Designing a nanobody against a halobacterial winged helix-turn-helix protein

The target is a winged helix-turn-helix DNA-binding protein from Halobacteria.

Target sequence: MRRSGSWQSVWDDRILEWIRENDGHGTPKKLKDSGLIRVSRAHISRRCQKLAENGLLKPVGNGAYIITEEGKAYLDEEYDAERKVYIEESTGSGENHATESTNNA

Starting nanobody, numbered sequentially along the chain: QLQLVESGGGLVQAGGSLRLSCTASGSIDVMGWFRQGPGKEREFVASIIVKDGRTYYADSVKGRFTISRDNAKNTLYLQMNSLKSEDTAVYYCAANELGSGNSDDFHWGKGTRVTVSS

Computed backbone of the complex, before any changes:
Amino acid sequence: MRRSGSWQSVWDDRILEWIRENDGHGTPKKLKDSGLIRVSRAHISRRCQKLAENGLLKPVGNGAYIITEEGKAYLDEEYDAERKVYIEESTGSGENHATESTNNA
Amino acid sequence: QLQLVESGGGLVQAGGSLRLSCTASGSIDVMGWFRQGPGKEREFVASIIVKDGRTYYADSVKGRFTISRDNAKNTLYLQMNSLKSEDTAVYYCAANELGSGNSDDFHWGKGTRVTVSS
Repeated sequence: MRRSGSWQSVWDDRILEWIRENDGHGTPKKLKDSGLIRVSRAHISRRCQKLAENGLLKPVGNGAYIITEEGKAYLDEEYDAERKVYIEESTGSGENHATESTNNA
Repeated sequence: QLQLVESGGGLVQAGGSLRLSCTASGSIDVMGWFRQGPGKEREFVASIIVKDGRTYYADSVKGRFTISRDNAKNTLYLQMNSLKSEDTAVYYCAANELGSGNSDDFHWGKGTRVTVSS
């Protein structure tokens, strides 16, 4: 399960997912025009700003945002968006832990 | 005040190369390139995060364009290879000032025209 922050809203995950799937960048206009995020463009813009304030997006000009490594890690259940720390690796998470049981050098 | 000066635009044959430059004054957080083709909205091309050097590209230019920066000269470059007619546009340099209270307050150059002929 993703570790969302108390500052997040229900559409934030959809915004991050769309941006990741669309070349890692986007604008509130493109997000609205996709038809997949069913709130106003102004609301999407406020969420993009909040996501950027919390390090999951980065503004790059002209209303465009890129998804950060933290934003990708959040979507992949590797980053805690409330505590703003990476989740310590363990067996059974959604990511490969190739260095754990076989790293006897 | 942050000021941006672009250069390097021109006419080039399809398959050719150009290198755009943008010289900035001041302390920069993010620098990047946008372009606006005839009758189109301005679109993202590439950016670099000055502090850590991370780069980002639109899919349409990935593998063909390379963004880089000369930190000593505060100069941003866009190396454009394998140019196509759809790359024809006015290219704008954009940057925001480090420590700005508004991270979405970007400054823009006047633009430099790139024309790719077939």

All structures and effects on binding described here are computed predictions, not laboratory measurements.

1. Is the F106L mutant a weaker or stronger partner for the target than its parent, the starting nanobody? Far weaker, the prediction says. F106, late in the binder's CDR3 loop, lies against target strand residues P59, V60 and G61. Leucine is also hydrophobic, yet the mutant cannot be placed reliably, which suggests that shape matters here. The swap is dropped.

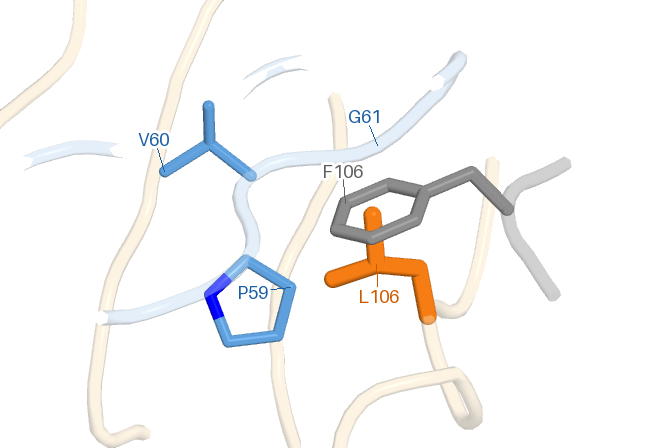
F106L beside target P59, V60 and G61, with the old side chain gray, the new one orange and target residues blue. Dashes in these pictures mark polar contacts in a single prediction; a bond that most other predictions lack is treated as absent in the text.

2. Is the nanobody a worse binder after S47I+F106N? Yes, it is predicted to bind worse, so the parent stays. Its framework residue S47 touches target V60, as does F106. The mutant has no dependable docking. Isoleucine may crowd V60, and polar asparagine may suit that nonpolar patch poorly, but their effects cannot be separated.

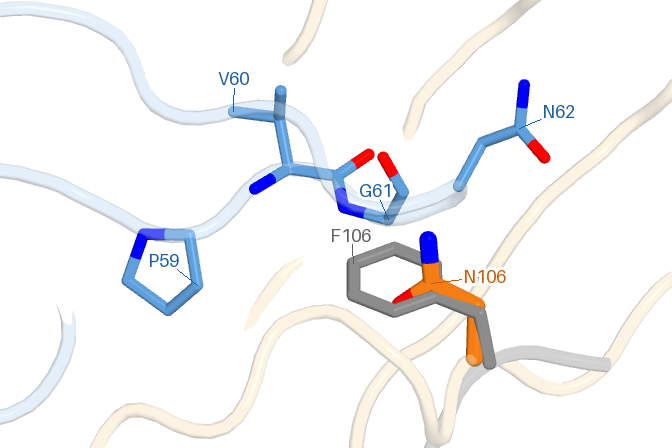
F106N with target P59, V60, G61 and N62.

3. Is D29S+Y56R+D104S deleterious to binding? Yes, severely so in the prediction, and it is discarded. In the parent, D29 in CDR1 forms a salt bridge with target K58, Y56 just past CDR2 rests on target I66, and D104 in CDR3 grazes target P59. No trustworthy complex emerges for the mutant. Losing the charge pair or the aromatic ring could be responsible.

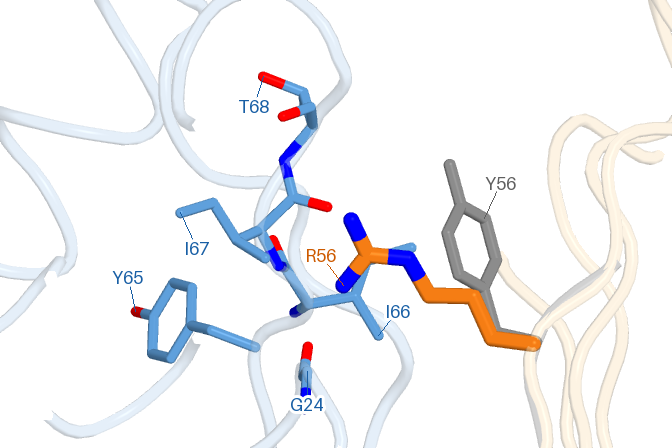
Y56R, with the mutant laid onto the parent's pose, near target G24, Y65, I66, I67 and T68.

4. Does R54S+F106M reduce the binder's affinity? Yes, it reduces the computed affinity, and the parent stands. Serine gives up the faint contact that R54 in CDR2 makes with target E69 and E70. Methionine keeps only G61 of the target's P59 to G61 stretch, and binder F34 loses its packing on target V60, G61 and N62. Thinner coverage of this strand is a plausible cause.

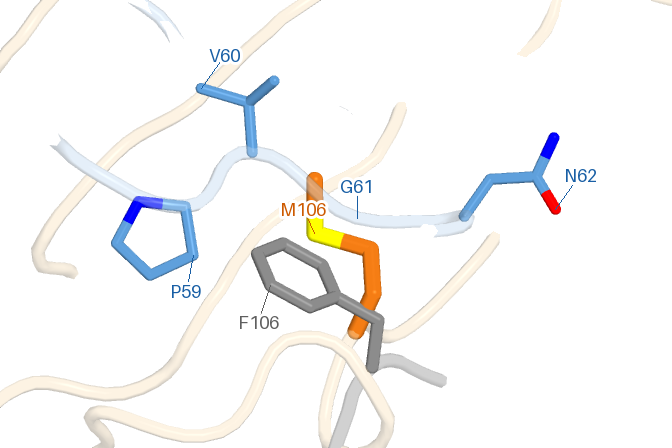
F106M with target P59, V60, G61 and N62.

5. Is the S47L mutant a weaker or stronger partner? Much weaker, as modelled, and it is set aside. The binder's small S47 sits against target V60, whereas with leucine no convincing binding arrangement is found. Since isoleucine here also belongs to a losing mutant, there is probably little room for a larger side chain, even a hydrophobic one facing valine.

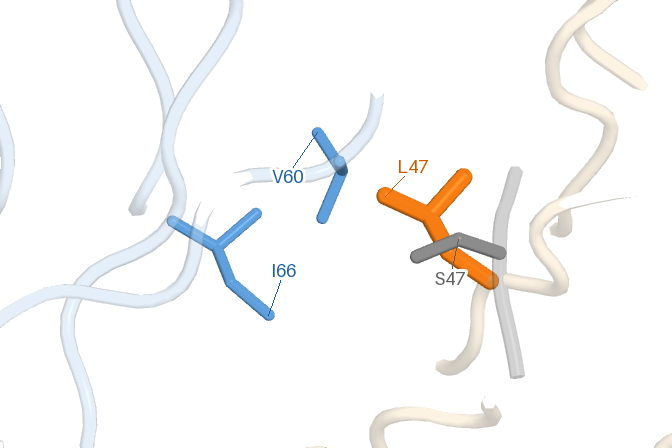
S47L with target V60 and I66.

6. Is the nanobody a worse binder after K51R+F106V? No, it is predicted to bind better, and it becomes the parent. K51 in CDR2 has no stable partner, but arginine, with its longer reach, forms a salt bridge with E70 on a target helix. Valine touches only target G61, while binder D29, F34 and R42 gain packing on target K58, A64 and N62, respectively. The bridge may drive the gain, though neither swap is tested alone. Evidently position 106 can do without a ring in this setting.

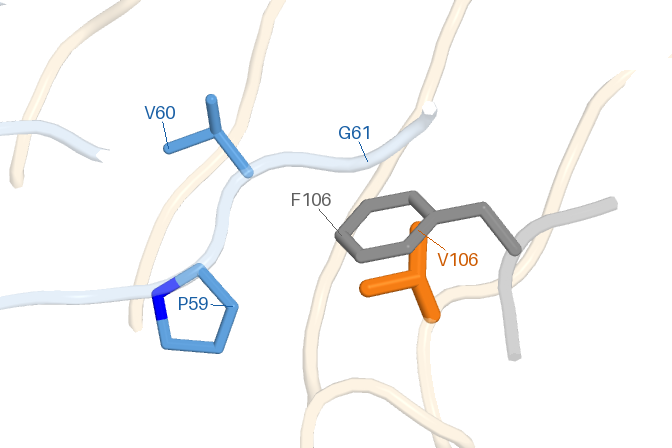
F106V with target P59, V60 and G61.

7. Is D29T+R54L+S103A deleterious to binding? Yes, the predicted harm is large, and the parent is kept. Binder D29 and R54 lose their salt bridges to target K58 and E69, and their uncharged replacements find no lasting contact. The nanobody docks differently, with CDR3 position 103 trading packing on target P59 for a hydrogen bond between its backbone and that of target G63. Lost charge pairing may underlie the move.

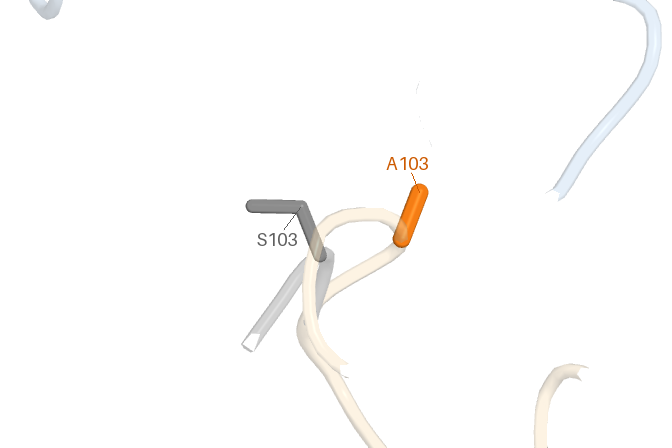
S103A, with the parent laid onto the new pose and no target residue near enough to draw.

8. Does N96L reduce the binder's affinity? Yes, it sharply reduces the expected affinity, so the parent is unchanged. N96 in CDR3 only brushes target P59. Leucine might seem a natural match for proline's nonpolar ring, but the mutant's placement is too uncertain for contacts to explain the loss.

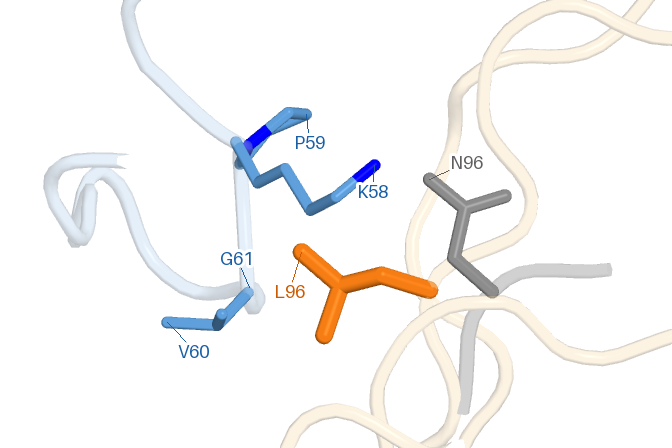
N96L, with the mutant laid onto the parent's pose, near target K58, P59, V60 and G61.

9. Is the I49L+Y56F mutant a weaker or stronger partner? Weaker, by prediction, and it is not kept. Phenylalanine still lies on target G24 and I66 but lacks the hydroxyl for Y56's hydrogen bond to the target's I67 backbone. Leucine at CDR2 position 49 keeps target I66 and loses K58. New contacts elsewhere, from binder V30 and S100 to target K58 and from binder N96 to the target's P59 backbone, apparently fail to compensate.

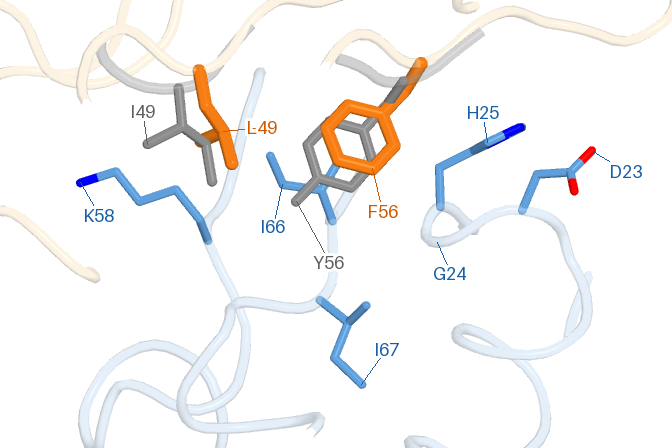
I49L+Y56F with target D23, G24, H25, K58, I66 and I67.

10. Is the nanobody a worse binder after R51E+R54Q? Yes, far worse in the modelling, and both swaps are dropped. The parent's R51 and R54 pair with target E70 and E69. The mutant, which settles into no credible pose, removes both positive charges and adds a negative one. That acidic patch would be expected to repel it.

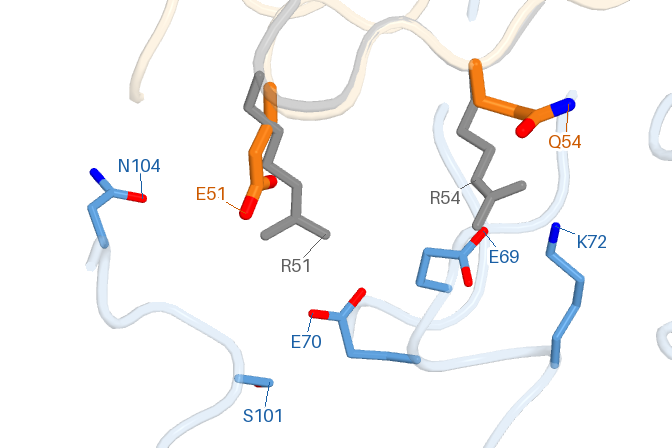
R51E+R54Q, with the mutant laid onto the parent's pose, near the target's E69, E70, K72, S101 and N104.

11. Is Y56L+S103R deleterious to binding? Yes, it is computed to be highly deleterious, and the parent remains. Leucine cannot reproduce Y56's hydrogen bond to target I67 or offer a flat ring to target G24 and I66. Arginine puts bulk and charge where S103 meets target P59. Either could hurt, and there is no reliable mutant complex to inspect.

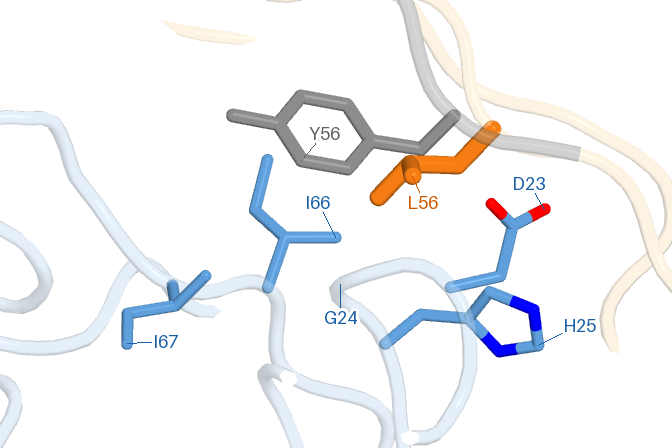
Y56L with target D23, G24, H25, I66 and I67.

12. Does N96L+S103P reduce the binder's affinity? No, it raises the predicted affinity, giving a new parent. L96 packs against target K58 and P59, where asparagine only skims P59, and P103 adds target helix residue Q49 to serine's contact with P59. Binder V30 gains target K58 and I66, and binder R42 hydrogen bonds to target N62, although binder I49 leaves K58. Because N96L alone is so damaging, the proline appears to make the difference, perhaps by shaping CDR3 so that leucine fits.

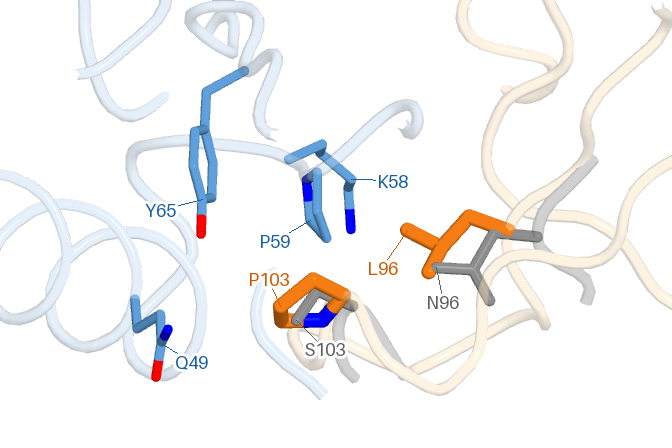
N96L+S103P with target Q49, K58, P59 and Y65.

13. Is the G101S mutant a weaker or stronger partner? Stronger, the prediction suggests, and the swap is carried forward. G101 in CDR3 makes only glancing contact with target Q49, A52, E53 and P59, whereas serine settles on A52 in the helix. Binder I49 regains target K58 as binder V30 loses target I66. A small side chain may fill a gap while making the loop less flexible.

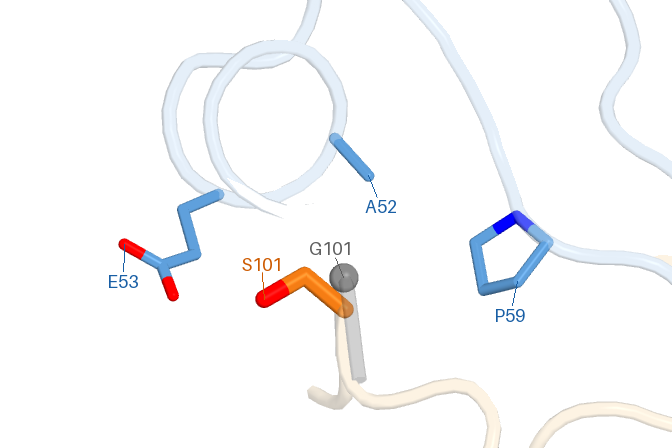
G101S with target A52, E53 and P59.

14. Is the nanobody a worse binder after D29I+S101Y? Yes, it is expected to bind far worse, so the parent holds. Isoleucine cannot keep D29's salt bridge to target K58, and tyrosine may be too large for the spot where S101 meets target A52. With the mutant's docking unresolved, both explanations remain inferences.

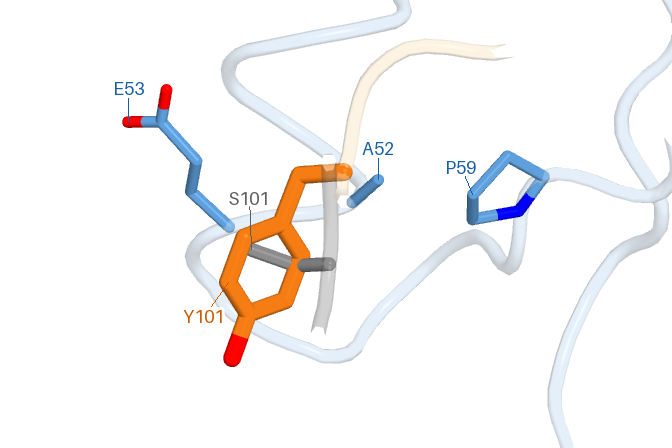
S101Y with target A52, E53 and P59.

15. Is L96G+L98P+V106I deleterious to binding? Yes, strongly so as computed, and it is rejected. Glycine loses L96's packing on target P59, and binder I49 slips off target K58. Proline forfeits only L98's marginal contact with the target's terminal A105, while isoleucine covers target V60 and G61 just as V106 now does. The lost packing, or a CDR3 backbone altered by glycine and proline, may account for the drop.

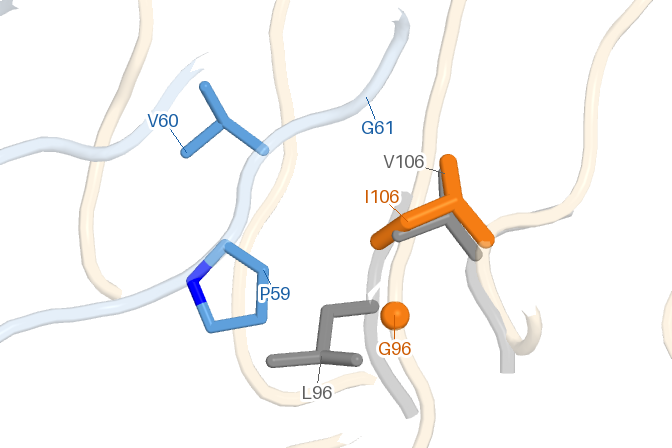
V106I and L96G with target P59, V60 and G61.

16. Does R51K+P103L reduce the binder's affinity? Yes, the modelled affinity falls steeply, and neither swap is kept. Lysine retains R51's charge but not its salt bridge to target E70, matching the starting design's behavior. Leucine at 103 touches target G63 instead of Q49 and P59, the pose shifts, and binder S101 leaves target A52. Arginine's reach and proline's rigidity may both matter.

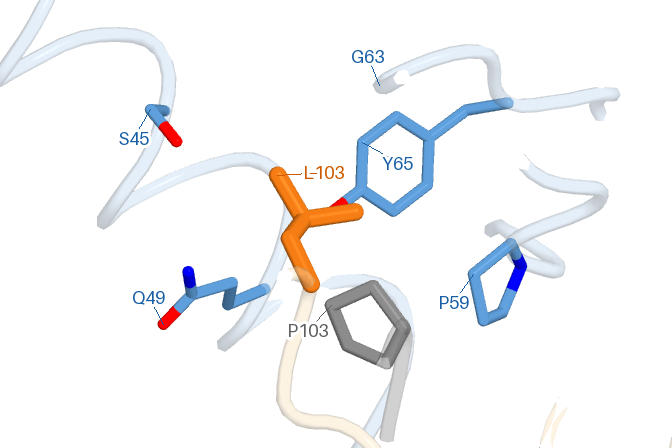
P103L with target S45, Q49, P59, G63 and Y65.

17. Is I28T+R54S+D104S deleterious to binding? No, it is predicted to be advantageous, and this mutant becomes the parent. Binder positions 28 and 104 have no consistent target contact before or after. Serine at 54 only grazes target E69, giving up a salt bridge but also removing a positive charge near target K72. Binder I49 gains target T68, while binder D29 loses packing on target K58 but keeps its bridge. Relieved repulsion might help, though the contacts do not clearly explain the gain.

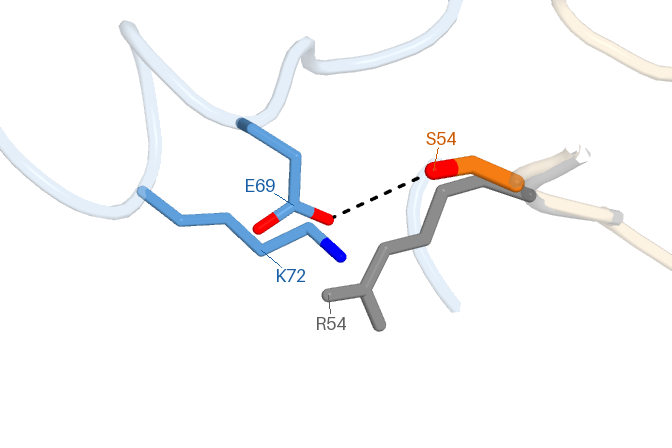
R54S with target E69 and K72.

18. Does S54K reduce the binder's affinity? No, it leaves the predicted affinity about as it is, and the parent is retained. Lysine lies against target E69, which serine hardly reaches, but forms no salt bridge. Extra contact at this position seems to be worth little.

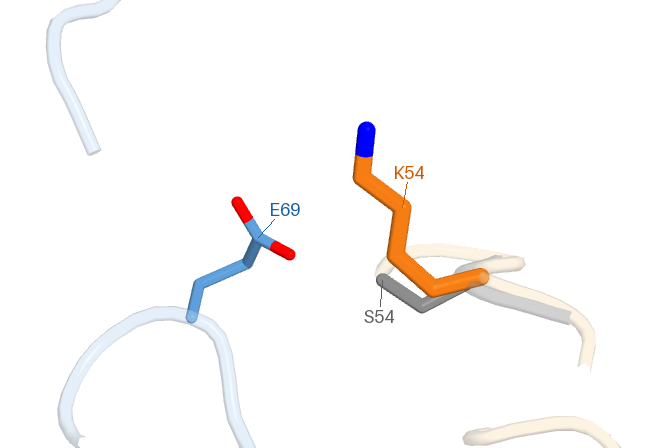
S54K with target E69.

The best design is mutant 17, which differs from the start by I28T+K51R+R54S+N96L+G101S+S103P+D104S+F106V. It is predicted to bind far better than the starting nanobody, and its interface is modelled with confidence.

Final sequence: QLQLVESGGGLVQAGGSLRLSCTASGSTDVMGWFRQGPGKEREFVASIIVRDGSTYYADSVKGRFTISRDNAKNTLYLQMNSLKSEDTAVYYCAALELGSSNPSDVHWGKGTRVTVSS

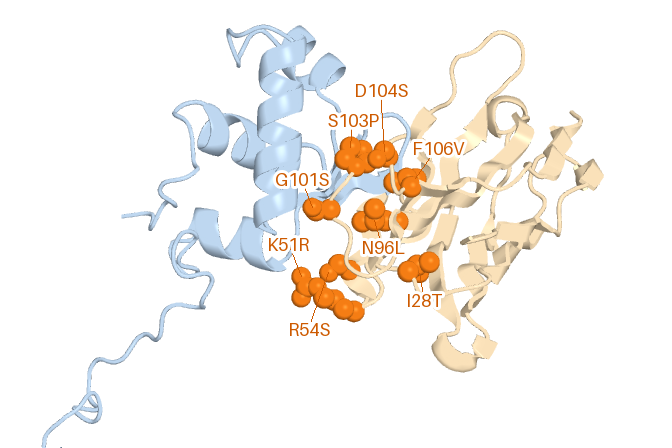
The whole final complex, with the target pale blue, the binder pale orange and side chains that differ from the start as orange spheres.

The predictions favor a binder that covers the target's P59 to N62 stretch with nonpolar side chains, supplied here by V30, F34, F44, L96, P103, V106 and W108. Beside that patch, they favor binder I49 and Y56 against target I66, with the tyrosine also hydrogen bonding to the target's I67 backbone. Salt bridges complete the interface: binder D29 with target K58, binder R51 with target E70, and binder K62, which is never varied, with target D23. Position 54 needs no positive charge. In CDR3, the preferred combination is leucine at 96 together with proline at 103, a small serine at 101 against target A52, and valine at 106.

The predictions disfavor bulk at binder position 47, leucine in place of F106, and leucine at 96 without the proline. Every mutant that replaces D29, Y56, R51 or P103, or puts tyrosine at 101, also fares worse, though those swaps always come with others and their individual costs are uncertain.